# Nanobody swaps against an HTH dtxR-type protein

The target is an HTH dtxR-type domain-containing protein from Hornefia.

Target sequence: MKLTSSHLKYLLAIYEIAKETPEVSSSGIARKLSVSKPSVSTMLVSLQERGFLVKERYGKVHLTDSGYQIARRISENVDTLVDNLPKTGLALTSGEIHAIACIVATEMPDKNFTSV

Starting nanobody, numbered sequentially like the target: QVQLQESGGGLVQAGGSLRLSCAASGRTFSVYNMGWFRQAPGKEREFVATINADGSSTYYTDSVKGRFTISRDNAKNTVYLQMNSLKPDDTAVYYCAALPVFYGPFDSEEGYEYWGQGTQVTVSS

All structures and binding changes here are predictions, not measurements.

## Round 1: p.Pro100Leu and p.Phe106Tyr

Problem: Would these CDR3 swaps weaken predicted binding relative to the starting design?

Solution: No, it improves, making this variant the incumbent, the best design so far. Proline touches target Gly95, whereas leucine also covers Glu96 and Ala99. Binder position 106 moves from target Arg31 to Ser34 and Val35, while binder Asn52 and Ser57 lose contacts. Broader helix coverage may help, but neither swap is isolated.

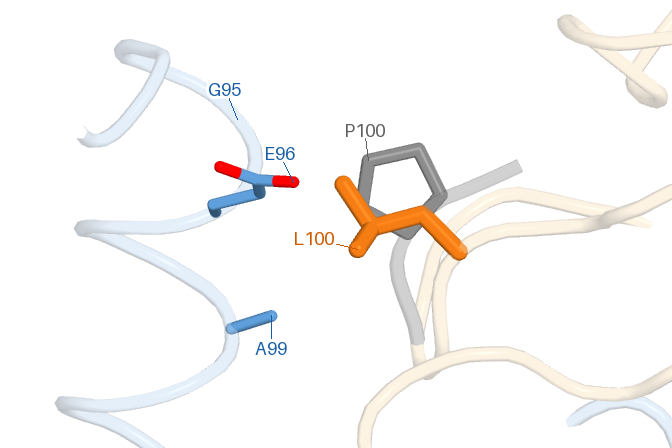
The p.Pro100Leu swap beside target Gly95, Glu96 and Ala99, with the old side chain gray, the new orange and target residues blue. The close-ups each come from a single predicted structure, whose polar contacts are dashed; some don't hold up in repeat predictions, and the text doesn't count them.

## Round 2: p.Tyr32Gly and p.Tyr114His

Problem: Do these swaps reduce predicted affinity?

Solution: Yes, sharply. Binder Tyr32, in CDR1, lies against target Glu96 and hydrogen-bonds to it, while CDR3's Tyr114 only grazes target Thr93. The variant cannot be placed reliably. Removing the Tyr32 side chain is the likelier cause, though unproven.

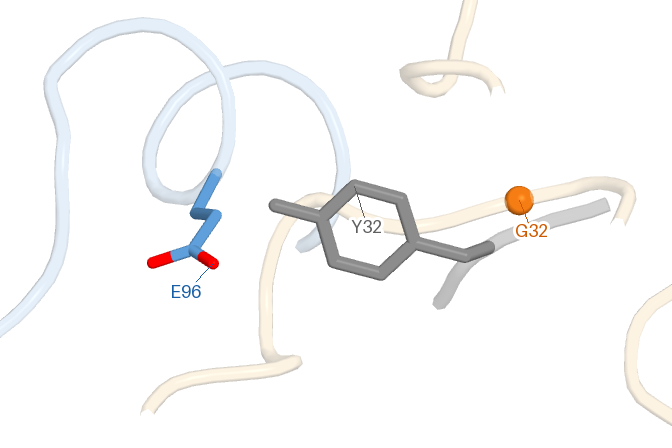
The p.Tyr32Gly swap near target Glu96, overlaid on the earlier pose.

## Round 3: p.Tyr59Trp and p.Phe102Trp

Problem: Is this variant worth pursuing for binding?

Solution: No, it is predicted to bind far worse. In CDR2, Tyr59 touches target Val35 and Ser36, hydrogen-bonding to the latter's backbone; tryptophan shifts to Ser34 and Val35 without that bond. In CDR3, Phe102 nestles among target Lys9, Leu33, Ala99, Cys102 and Ile103; tryptophan gains Lys32 but loses Lys9 and Ile103. Either larger ring may fit poorly.

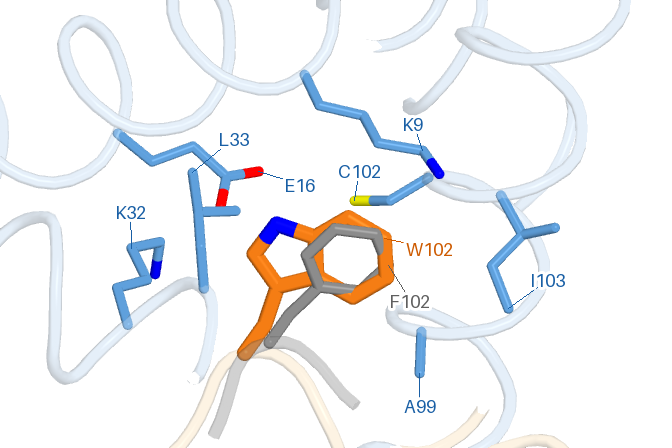
The p.Phe102Trp swap among target Lys9, Lys32, Leu33, Ala99, Cys102 and Ile103.

## Round 4: p.Tyr59Asp and p.Leu100Gly

Problem: True or false: this variant would outperform the incumbent in predicted binding.

Solution: False, it falls far short, and no trustworthy pose emerges. Aspartate probably cannot match tyrosine's reach to target Val35 and Ser36, and glycine has no side chain to cover the target's Gly95 helix. Either loss could be responsible.

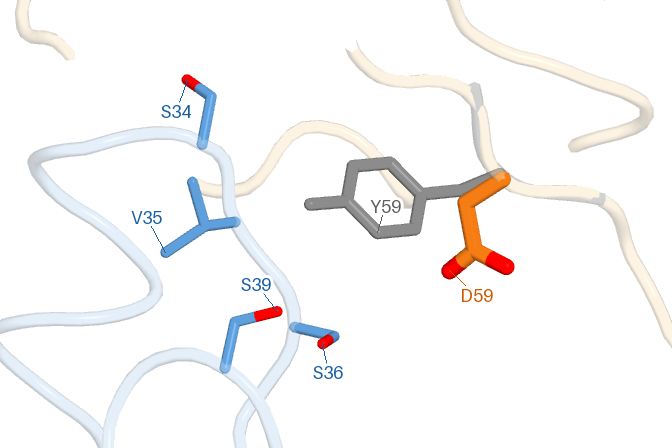
The p.Tyr59Asp swap near target Ser34, Val35, Ser36 and Ser39, overlaid on the earlier pose.

## Round 5: p.Tyr59Thr and p.Phe102Trp

Problem: With these swaps, would predicted binding get stronger?

Solution: No, it would weaken greatly. Threonine makes no lasting contact where tyrosine holds target Val35 and Ser36. Tryptophan now extends to target Leu12 and Ala13, but binder Gly104 loses its backbone hydrogen bond with target Arg31. The larger ring may displace its own loop, although the threonine could also explain the decline.

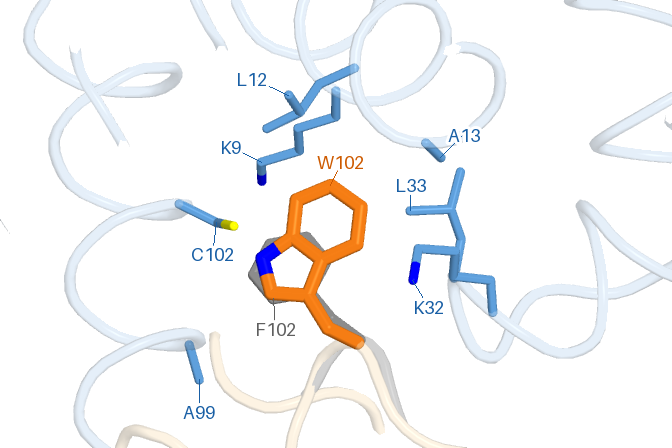
The p.Phe102Trp swap among target Lys9, Leu12, Ala13, Leu33 and Cys102.

## Round 6: p.Pro105Ser and p.Gly111Asp

Problem: Would these CDR3 swaps be worth keeping for binding?

Solution: Yes, predicted binding improves, and both join the incumbent. Serine touches target Arg31 just as proline does, and neither glycine nor aspartate holds a consistent contact here. The contacts do not explain the gain; altered loop flexibility or attraction to the target's positive charges might.

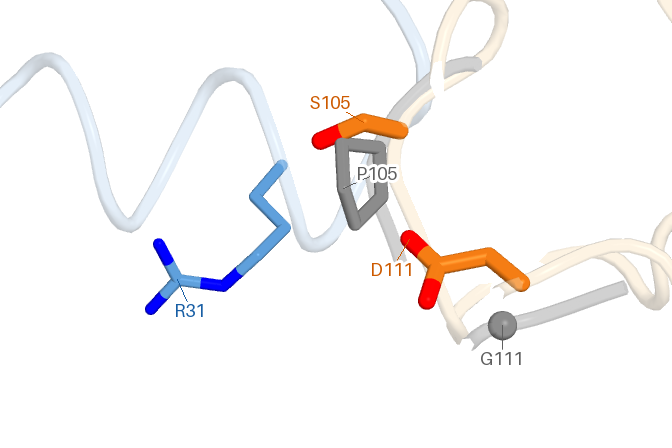
The p.Pro105Ser and p.Gly111Asp swaps with target Arg31.

## Round 7: p.Phe102Val and p.Gly104Met

Problem: Would this variant be expected to bind less well than the incumbent?

Solution: Yes, much less well, with its placement uncertain. Valine is probably too short to fill the hollow by target Leu33 and Cys102. Binder Gly104 hydrogen-bonds through its backbone to target Ser34, and methionine could crowd that close approach.

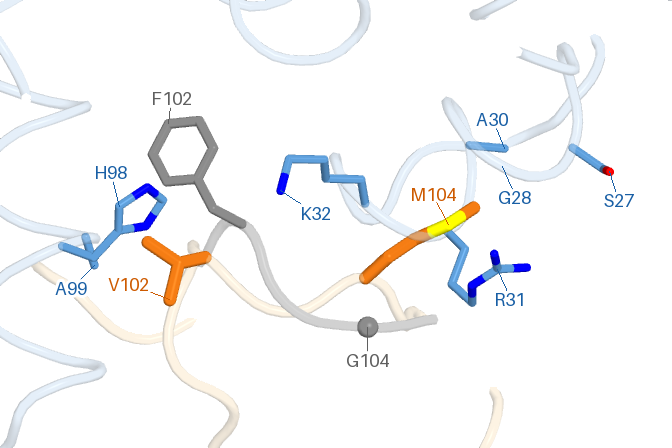
The p.Phe102Val and p.Gly104Met swaps near target Arg31, Lys32, His98 and Ala99, overlaid on the earlier pose.

## Round 8: p.Leu100Tyr

Problem: Does this swap reduce predicted affinity?

Solution: Yes, severely. Leucine rests against target Gly95, Glu96 and Ala99, whereas tyrosine yields no dependable pose. Glycine and alanine let a partner approach a helix closely, so a long, rigid ring may simply lack room.

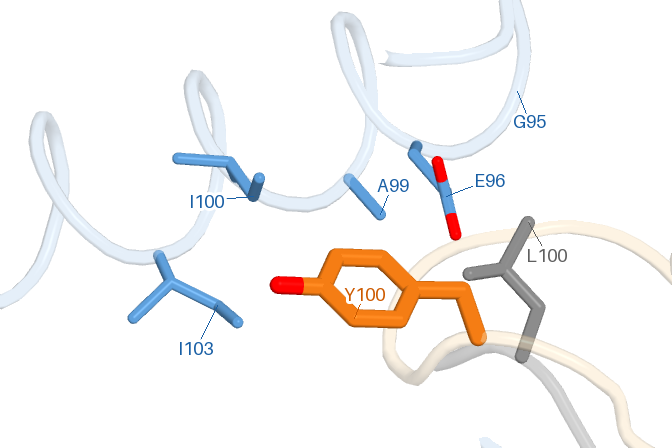
The p.Leu100Tyr swap near target Gly95, Glu96, Ala99, Ile100 and Ile103.

## Round 9: p.Tyr32Arg

Problem: Is this variant worth pursuing for binding?

Solution: No, its predicted binding is far poorer, and its pose is unresolved. Arginine could in principle pair with target Glu96, the tyrosine's partner. The result suggests that a flat ring with a well-placed hydroxyl matters more here than opposite charge.

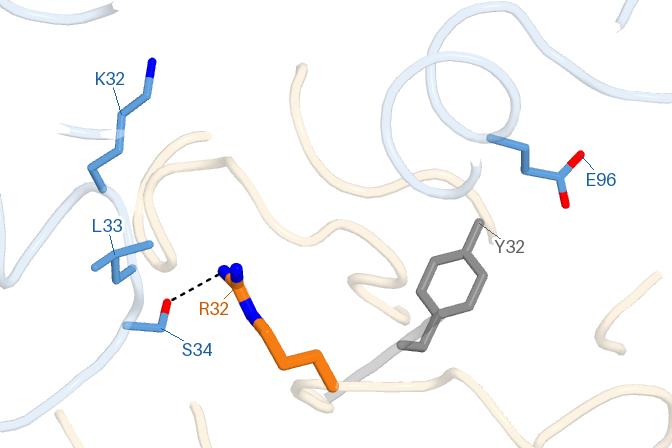
The p.Tyr32Arg swap near target Lys32, Leu33, Ser34 and Glu96.

## Round 10: p.Asn33Gly and p.Tyr59Arg

Problem: True or false: this variant would beat the incumbent in predicted binding.

Solution: False, it trails badly and has no reliable pose. Glycine removes the amide with which CDR1's Asn33 can hydrogen-bond to target Ser34, and flexible arginine replaces the ring against target Val35 and Ser36. Both plausibly loosen the grip on the same target loop.

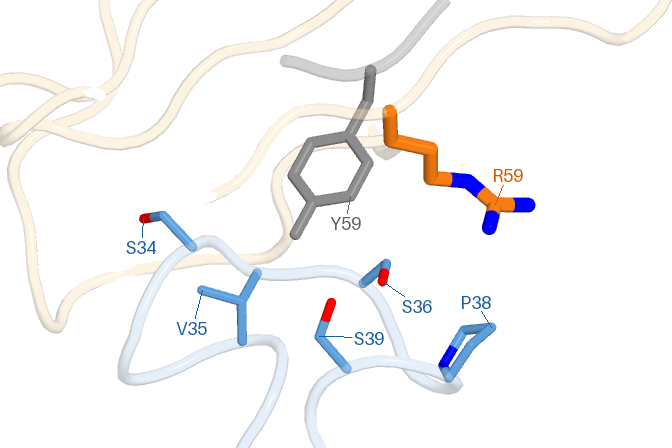
The p.Tyr59Arg swap near target Ser34, Val35, Ser36, Pro38 and Ser39.

## Round 11: p.Tyr32Arg and p.Val101Phe

Problem: If the binder carried these swaps, would predicted binding strengthen?

Solution: No, it would drop steeply, leaving the pose in doubt. CDR3's Val101 touches target Ala99 and Ile103, where phenylalanine might be cramped. However, losing the tyrosine beside target Glu96 is already very costly in round 9, so this says little about position 101.

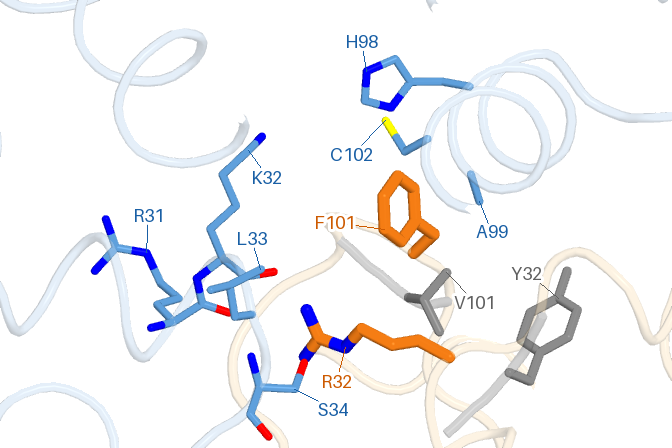
The p.Tyr32Arg and p.Val101Phe swaps near target Lys32, Leu33, Ser34 and Ala99, overlaid on the earlier pose.

## Round 12: p.Ala53Trp

Problem: If adopted, would this CDR2 swap be worth keeping?

Solution: Yes, predicted binding improves, and the incumbent takes it on. Alanine has no stable contact with the target, while tryptophan reaches target Ile103 and Glu107. Its broad ring probably buries exposed nonpolar surface, extending the interface along the helix without displacing an existing contact.

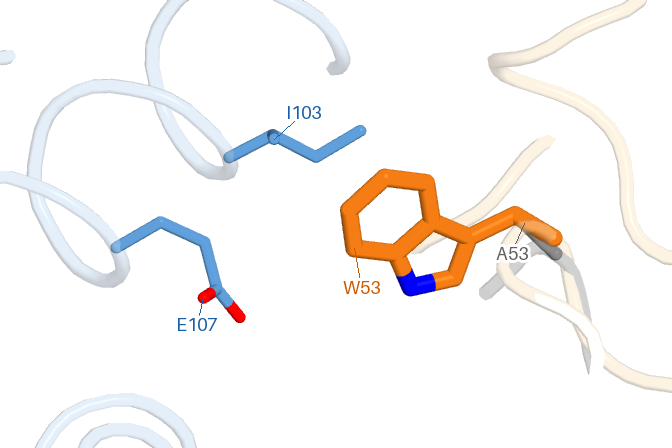
The p.Ala53Trp swap beside target Ile103 and Glu107.

## Round 13: p.Leu100Pro

Problem: Would this variant be expected to bind less well than the incumbent?

Solution: Yes, far less well. The restored proline only brushes target Gly95 and Ala99 and loses Glu96; a new contact between binder Phe102 and target Lys32 does not compensate. Together with round 8, this suggests that leucine's size and shape suit this spot.

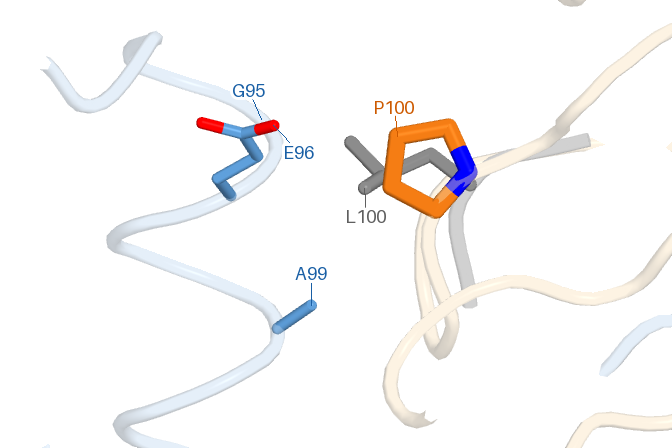
The p.Leu100Pro swap beside target Gly95, Glu96 and Ala99.

## Round 14: p.Tyr59Leu and p.Phe102Asp

Problem: Do these swaps lower predicted affinity?

Solution: Yes, greatly. Leucine merely skims target Ser36, without the hydrogen bond, and aspartate hardly meets target Lys32, Leu33 and Cys102. The binder shifts, and its Tyr32, Asn33 and Val101 lose contacts too. A charge probably suits phenylalanine's largely nonpolar niche poorly, though both swaps may contribute.

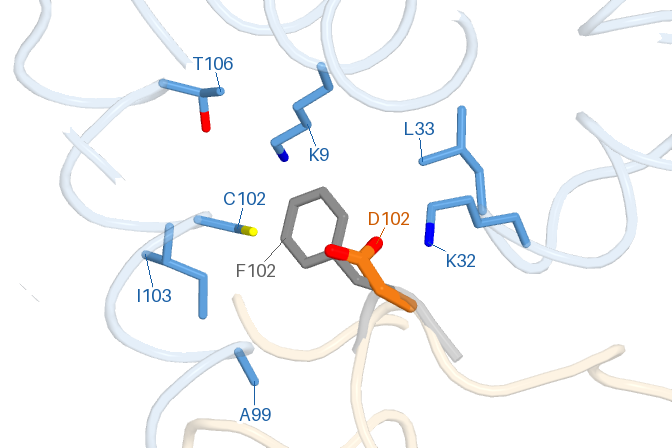
The p.Phe102Asp swap among target Lys9, Lys32, Leu33, Ala99 and Cys102.

## Round 15: p.Arg27Lys

Problem: Is this CDR1 variant worth pursuing?

Solution: Not for binding, which is predicted to stay about the same, so arginine remains. It leans on target Leu90, which lysine only grazes, while binder Ser105 picks up contact with target Arg31. The Leu90 contact seems to contribute little.

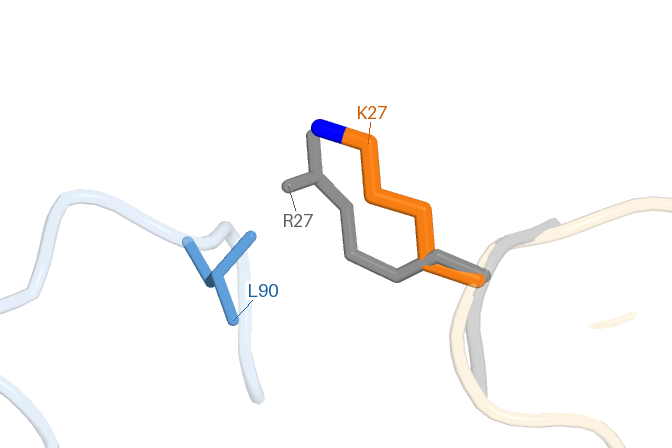
The p.Arg27Lys swap beside target Leu90.

## Round 16: p.Tyr32His and p.Phe102Ala

Problem: True or false: this variant would outperform the incumbent in predicted binding.

Solution: False, it does far worse and cannot be positioned with confidence. Histidine may be too short to reproduce tyrosine's bond to target Glu96, and alanine would leave the space by target Lys9, Leu33 and Cys102 mostly empty. Their effects cannot be separated.

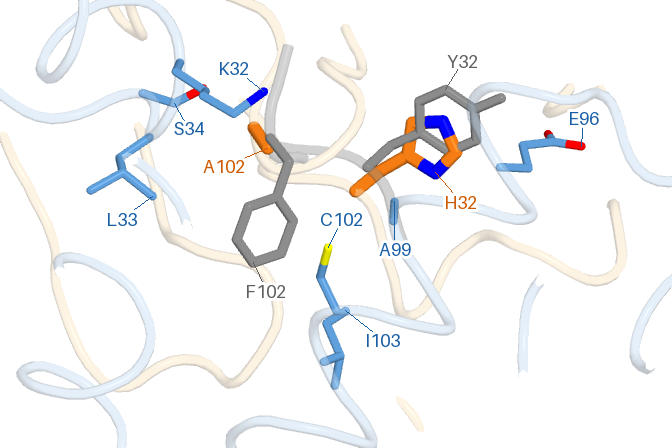
The p.Phe102Ala and p.Tyr32His swaps near target Leu33, Glu96, Ala99 and Cys102.

## The final design and what the target wants

The best design comes from round 12 and carries p.Ala53Trp, p.Pro100Leu, p.Pro105Ser, p.Phe106Tyr and p.Gly111Asp. It is predicted to bind far better than the start, with a confidently modelled interface.

Final sequence: QVQLQESGGGLVQAGGSLRLSCAASGRTFSVYNMGWFRQAPGKEREFVATINWDGSSTYYTDSVKGRFTISRDNAKNTVYLQMNSLKPDDTAVYYCAALLVFYGSYDSEEDYEYWGQGTQVTVSS

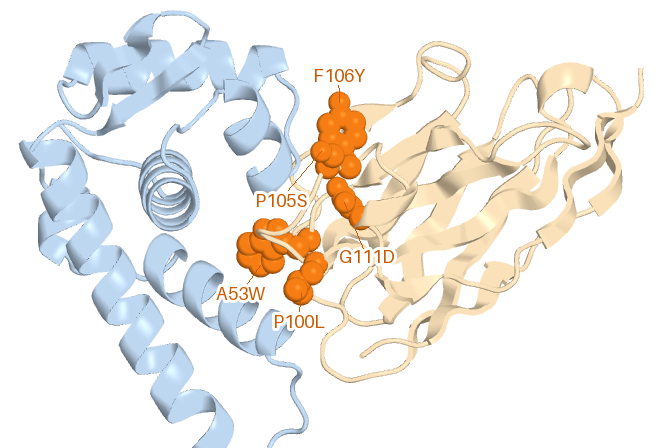
The final complex, with the target pale blue, the binder pale orange and side chains that differ from the start as orange spheres.

Along the target helix from Gly95 to Glu107, the predictions favor close, mostly nonpolar coverage: binder Leu100 over Gly95 and Ala99, Val101 against Ile103, and Trp53 spanning Ile103 and Glu107. They also favor binder Tyr32 hydrogen-bonding to target Glu96, and binder Phe102 among target Lys9, Leu33 and Cys102.

The target's Ser34–Ser36 loop is held by hydrogen bonds from binder Asn33, Tyr59 and the Gly104 backbone, with the rings of Tyr59 and Tyr106 against target Val35. Binder Asp111 forms a salt bridge with target Arg31 in the final model, although that pairing is not seen in round 6.

The predictions argue against proline or tyrosine at binder position 100 and arginine at 32. Every variant replacing Tyr59 or Phe102 also fares far worse, though always with a second swap present. Overall, they favor keeping these aromatic contacts and adding bulk where there is open target surface to cover, as at binder position 53.